# A minibinder against a DUF2977 protein

The target is a DUF2977 domain-containing protein from Limosilactobacillus.

Target sequence: MKAFMYDQHYGYLLAEIEVADANNLPPYATIVAPDPTKSYQKFNGTEWVGGMDNATFQQQVAASIAQQQANIKPSEGQQLLMAQQTNITQLQKTVMAQQANLTQMQKMIMKQQATITDLKKGSN

Starting binder sequence: SPLPPDSVVLRVAVDADGRRSVAPAGLPYTRPPGSAVVIIRMSRRDVERLRDVIEQLFDYLEPLVRQ

Predicted starting complex, target first:
């Protein structure tokens, strides 16, 4: 059956897990299902609250980017382009770090799989 | 599912000897006798939390194996 793990500090949805027993869950997990059409729902200990539909979330992200760009003074547009390039570079570094962590975890998973395979072949 | 379609799907397991493993859920798998297993689906946007979540699942699974 399905359970849903949430962040300890803020309560945001982190993961969906398949468990055998609804009465024996990991910490920070609930059998209460969040609305699949919303983003940034928070679990308050009893129910999922807040959030926004996925389309509204994408609009809010776009509006935040546009608001950041709209704060550019016409005489300062070049300065903001330089700052945006710095921000883009930092975001690229963050994305690359996140991809490297995922790749490292995939490699660790494959090493563990190979170890399990070798152990199964033990006396072979 | 309340998670994005590009989410990571993993099998987290502890065997009878207490050995821990994580593998892509799509790989062929025969559950060893006495093992405890959970399938987790998690957004790639939260990949920095993945290690901590997996450690929590190992701690959850270990008592289910023996005990």
């Amino acid at each position: 059956m399905k359970a849903f793990m949430y962040d300890q500090h803020y309560g945001y949805l982190l993961a969906e897990i398949e468990v055998a027993d609804a009465n024996n869950l990991p910490p920070y997990a609930t059998i209460v299902a969040p609305d699949p059409t919303k983003s940034y729902q928070k679990f308050n200990g009893t129910e999922w609250v807040g959030g926004m539909d996925n389309a509204t979330f994408q609009q809010q992200v776009a509006a935040s980017i546009a608001q950041q760009q709209a704060n550019i003074k016409p005489s300062e547009g070049q300065q903001l382009l330089m700052a945006q390039q710095t921000n883009i570079t930092q975001l690229q570094k963050t994305v690359m770090a996140q991809q490297a962590n995922l790749t490292q975890m995939q490699k660790m998973i494959m090493k563990q799989q190979a170890t399990i395979t070798d152990l199964k072949k033990g006396s072979n | 599912s309340p998670l994005p379609p590009d989410s990571v799907v993993l099998r987290v397991a502890v065997d009878a000897d207490g050995r821990r493993s994580v593998a892509p859920a799509g790989l062929p798998y025969t559950r060893p006798p006495g093992s405890a297993v959970v399938i987790i689906r998690m957004s790639r946007r939260d990949v920095e939390r993945l290690r901590d979540v997996i450690e929590q699942l190992f701690d959850y699974l270990e008592p289910l194996v023996r005990q």

Every structure and every change in binding described here is a computed prediction, not a measurement.

## The binder's sheet and helix

The first mutant, V38W, ranks lower than the starting design, which remains the running best. V38 sits in the binder's third strand and rests against target I17. With tryptophan there, the binder cannot be placed on the target with confidence. A plausible reading is that the large indole ring does not fit a space that suits a small, branched side chain.

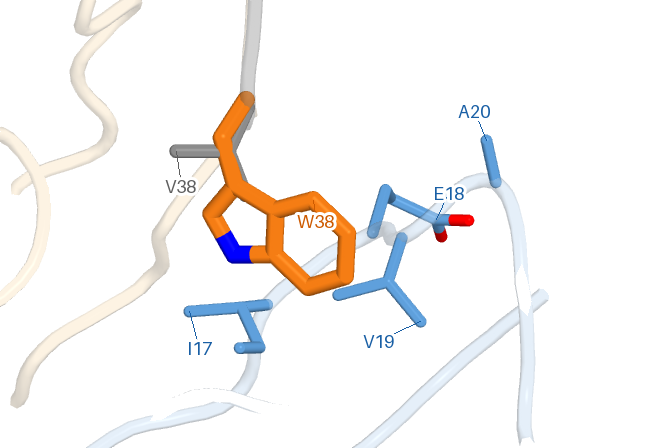
V38W is overlaid on the earlier pose, with the old side chain in gray, the new one in orange, and target I17, E18, V19 and A20 in blue. These views use one predicted model apiece and draw its polar contacts as dashes; only those that persist from model to model count as bonds in the text.

L50V is predicted to be deleterious. L50, in the binder's helix, only grazes target M105, and the mutant has no reliable bound model, so the contacts explain little. Valine is shorter than leucine and less favorable in a helix, and the cost may lie in the binder's own fold.

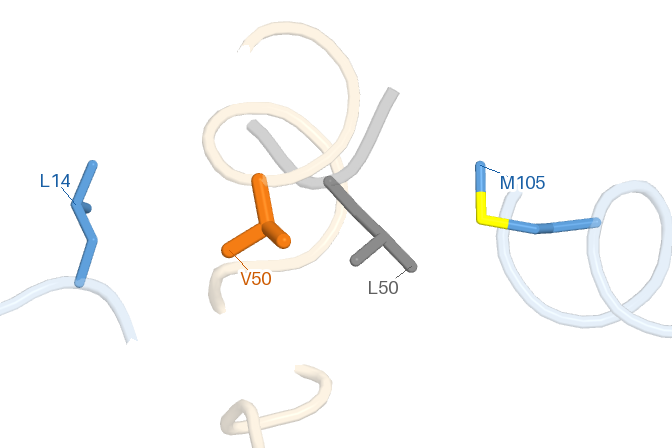
L50V is overlaid on the earlier pose, beside target L14 and M105.

L10G gives a poorer predicted binder. L10 belongs to the binder's first strand and makes no lasting contact with the target, yet with glycine the position of the whole binder becomes uncertain. Glycine removes the side chain and frees the backbone, which could loosen the sheet that holds the contacting residues in place.

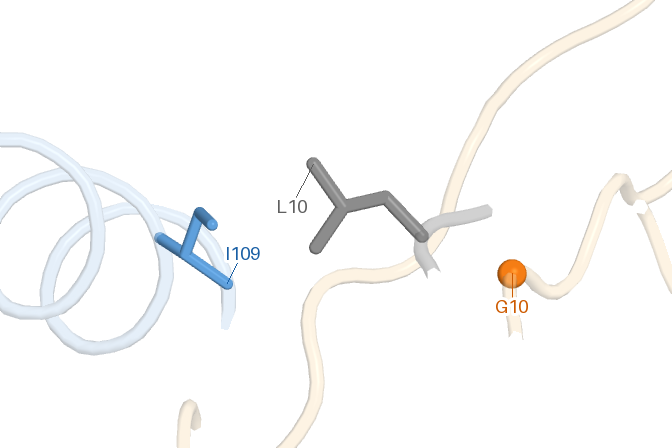
L10G is superimposed on the earlier pose, with target I109 drawn.

## Along the target strand, L14 to V19

P4F ranks higher and becomes the running best. Proline at this position in the binder's N-terminal loop has no stable partner, whereas phenylalanine lies across target L13, L14, A15 and E16. The pose adjusts: binder L3 reaches target P34 and P36, and binder R41 forms a salt bridge with target E16. In exchange, binder S1 loses its hydrogen bond to that glutamate, and binder P2 leaves target F4 and L13. The surface covered by the new aromatic ring probably helps outweigh these losses.

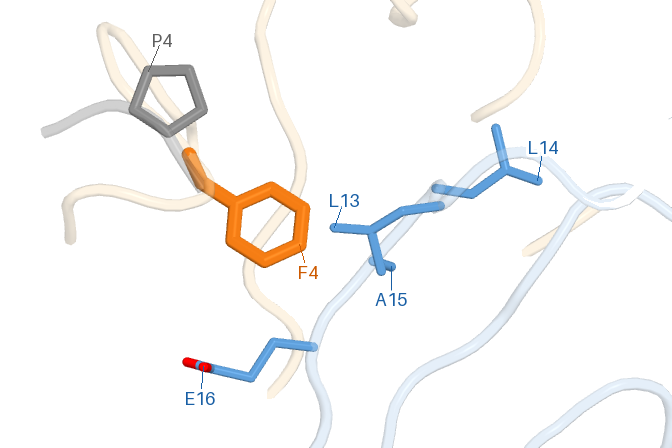
P4F is shown with target L13, L14, A15 and E16.

I40R, made on the design carrying P4F, is predicted to be severely damaging. I40 projects from the binder's third strand onto target A15 and I17, both nonpolar. No dependable complex emerges with arginine. The likely difficulty is that a long, charged side chain must give up its surrounding water to enter a close-fitting hydrophobic site.

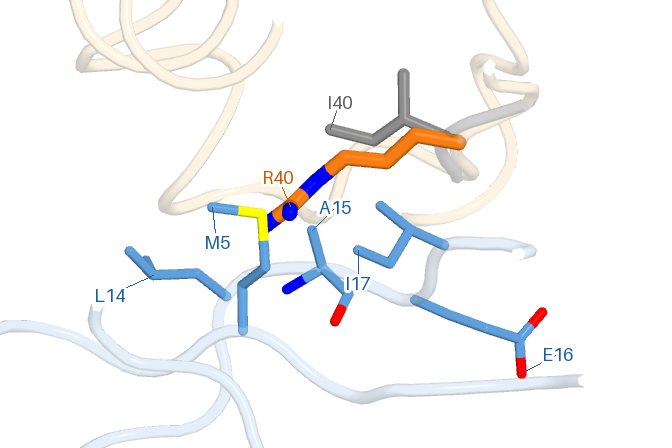
I40R is overlaid on the earlier pose, among target M5, L14, A15, E16 and I17.

With F4E in the binder, the design ranks far lower. The mutation removes the ring that covers target L13 through E16, and the binder no longer settles into a clear position. Glutamate would bring a negative charge to a largely nonpolar patch next to target E16, so lost packing and repulsion may both contribute. Phenylalanine stays.

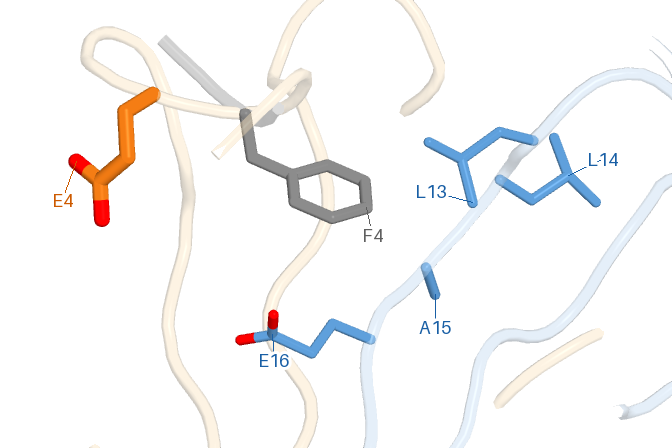
Binder F4E is superimposed on the earlier pose, against target L13, L14, A15 and E16.

The double mutant I40L+L57V is a poorer predicted binder. In the binder's strand, L40 keeps target I17 but loses A15. In its helix, V57 keeps target M5 but no longer reaches I17 or P26. As the pose moves, binder V38 also leaves target I17, while binder R41 and Q56 gain packing against target E16 and M5, respectively. Both mutations preserve hydrophobicity, which suggests that shape and reach matter here, although their effects cannot be separated.

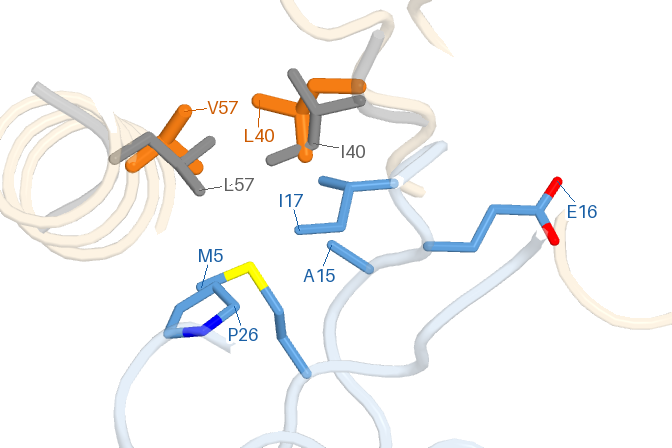
I40L+L57V is shown with target M5, A15, E16, I17 and P26.

I39P+M42I is predicted to be deleterious. The local contacts of these third-strand positions survive: binder P39 retains the backbone hydrogen bond and packing with target E18, and binder I42 still meets target A15. The binder shifts, however, bringing its Y60 against target V19 and breaking the salt bridge between its R41 and target E16. That loss may matter, as may proline's poor fit to strand geometry, but neither mutation can be blamed alone.

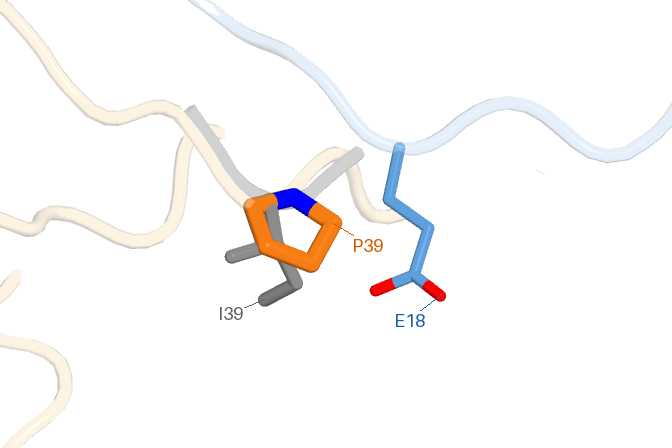
The I39P mutation is shown beside target E18.

## The helix face and nearby loops

R49M ranks lower than the running best. From the binder's helix, R49 forms a salt bridge with target D7 and leans on target L14. Methionine preserves the L14 contact in a shifted pose but has no charge to offer the aspartate. The comparison suggests that the arginine's charged tip contributes something its nonpolar stem cannot supply.

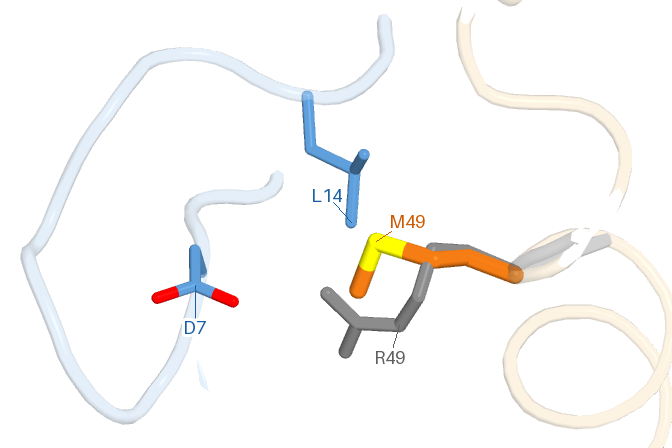
R49M is shown near target D7 and L14, with the old binder laid onto the new pose.

S1E+Q56F is predicted to be strongly deleterious. Binder S1, at the N terminus, only brushes target E16, and binder Q56, in the helix, has marginal contact with target M5 and Y28. The mutant yields no trustworthy bound arrangement. Glutamate might repel target E16, or the rigid phenyl ring might crowd the helix face; the pair does not distinguish these explanations.

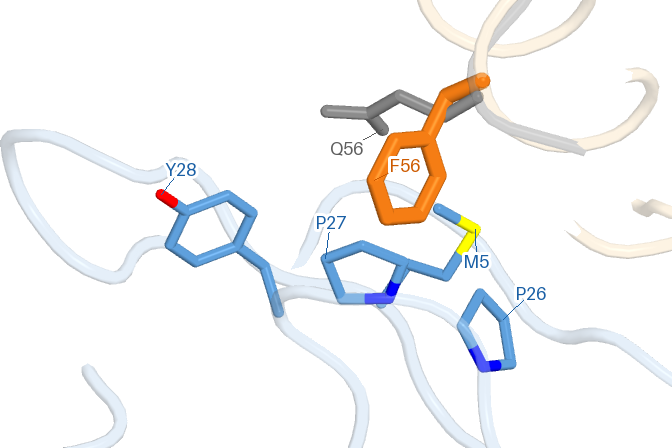
The Q56F mutation is overlaid on the earlier pose, near target M5, P26, P27 and Y28.

Q56I is predicted to be beneficial, and it joins P4F in the running best. Where glutamine hardly engages the target, isoleucine nestles against target M5, P27 and Y28. The accompanying shift also brings binder V22 onto target I109 and binder L50 onto target M105. A compact hydrophobic side chain appears to match this surface of methionine, proline and tyrosine better than a polar amide does.

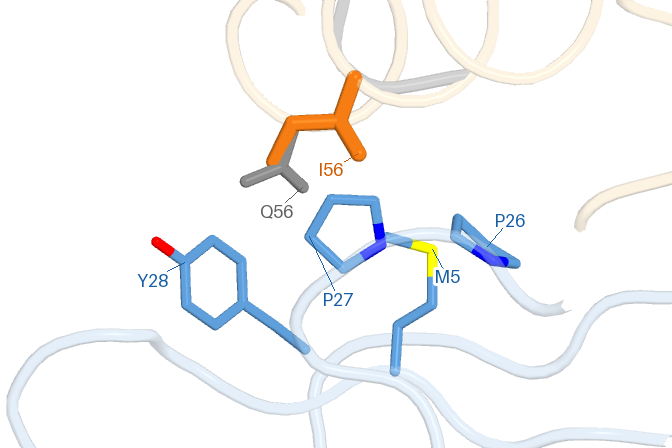
Q56I is shown with target M5, P26, P27 and Y28, with the old binder laid onto the new pose.

V47L+Y60W makes a better predicted binder, and both mutations are carried forward. Near the start of the binder's helix, V47 touches target M105, while L47 has no persistent target contact. The contacts of binder V22 with target I109 and binder L50 with target M105 also disappear. Farther along the helix, W60 keeps the tyrosine's packing against target N24, L25 and P26, and it too donates or shares a hydrogen bond with N24. The broader indole may cover this target loop more effectively, but leucine also favors a helix more than valine does, so the credit cannot be assigned.

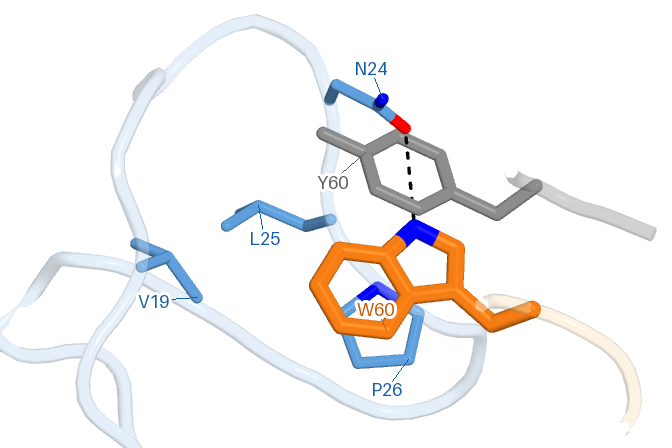
The Y60W mutation is shown with target V19, N24, L25 and P26.

R49E ranks far lower than this new running best. Binder E49 still touches target L14, but the salt bridge to target D7 gives way to a close approach of negative charges. The pose changes, and binder R41 loses its salt bridge to target E16, while binder L3 picks up target F4. Together with R49M, this supports an electrostatic reading: removing the positive charge is costly in the predictions, and reversing it appears more so.

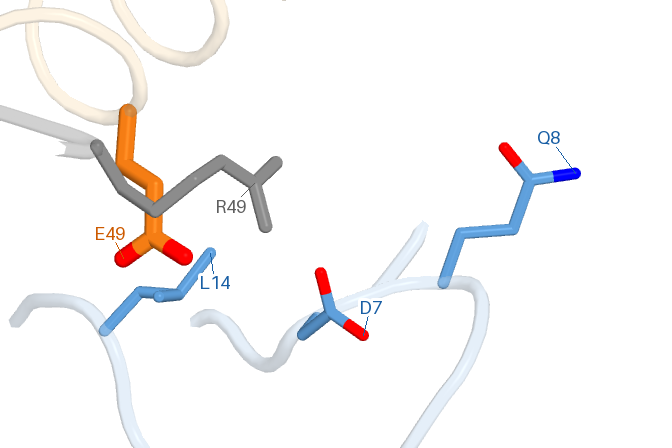
R49E is shown beside target D7, Q8 and L14.

R44V is predicted to be neutral, and the running best keeps its arginine. Position 44 lies in the loop between the binder's third strand and its helix, where neither side chain holds a steady contact with the target. Although the pose shifts, the ranking is about the same, as is reasonable for a position outside the contact surface.

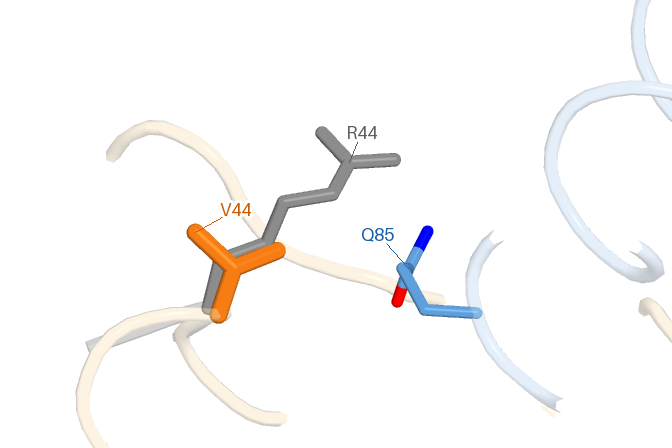
R44V is shown with target Q85, with the old binder laid onto the new pose.

## Around target M5, A15 and I17

R20L+I40Y gives a much poorer predicted binder. R20, in the binder's second strand, has no regular partner on the target, whereas binder I40 sits against target A15 and I17. The mutant cannot be positioned reliably. A bulky tyrosine with a polar hydroxyl may be a poor fit for that site, in keeping with the other substitutions at position 40, although an effect of R20L cannot be excluded.

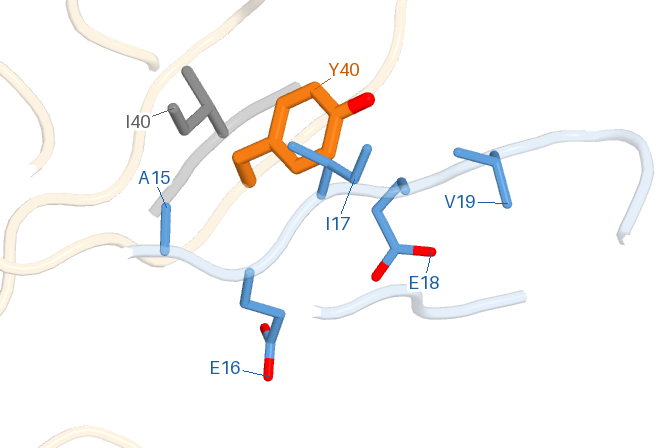
The I40Y mutation is overlaid on the earlier pose, along target A15, E16, I17, E18 and V19.

R20V+V53A is predicted to be highly damaging. Binder R20 again has no steady target contact to lose, but V53 in the binder's helix presses against target M5. The mutant's placement is too uncertain to reveal new contacts. Alanine could leave a gap beside the methionine. However, both mutants that replace R20 fare badly, so a role for that arginine within the binder also remains possible.

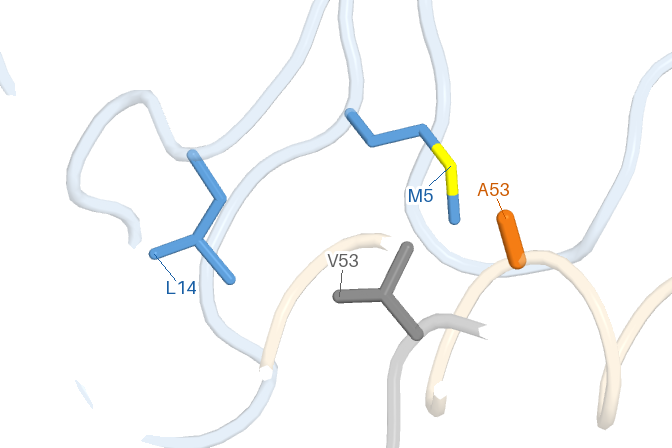
The V53A mutation is superimposed on the earlier pose, next to target M5 and L14.

## The interface as a whole

The best design of the series carries P4F+V47L+Q56I+Y60W. It ranks far higher than the start, and its interface is predicted with confidence.

Final binder sequence: SPLFPDSVVLRVAVDADGRRSVAPAGLPYTRPPGSAVVIIRMSRRDLERLRDVIEILFDWLEPLVRQ

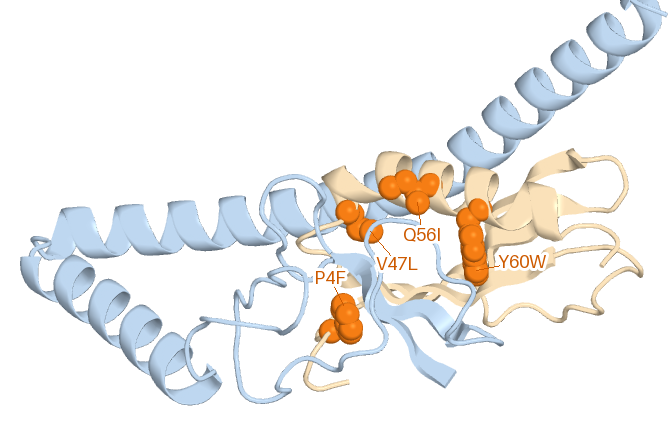
The whole final complex is shown with the target in pale blue, the binder in pale orange, and the side chains that differ from the start as orange spheres.

The predictions favor a binder that pairs a strand with the target's, through backbone hydrogen bonds from binder I39 to target E18 and from binder R41 to target E16. Around this pairing, they favor medium-sized, branched hydrophobic residues: valine at binder position 38 against target I17, and isoleucine at position 40 against target A15 and I17. In the N-terminal loop, phenylalanine is the best of the residues tried at binder position 4, covering target L13 through E16.

On the helix, the preferred face is nonpolar. Binder V53, I56 and L57 gather around target M5, and an aromatic residue at binder position 60 lies on the target loop from N24 to P26. Positive side chains suit the nearby acids, with binder R49 facing target D7 and binder R41 facing target E16.

The predictions argue against bulky or charged replacements at binder positions 38 and 40, acidic residues at 4 and 49, and, less certainly, shorter side chains at 53 and 57. They also favor keeping binder L10 and L50, which have little direct contact with the target but may support the fold that presents the interface.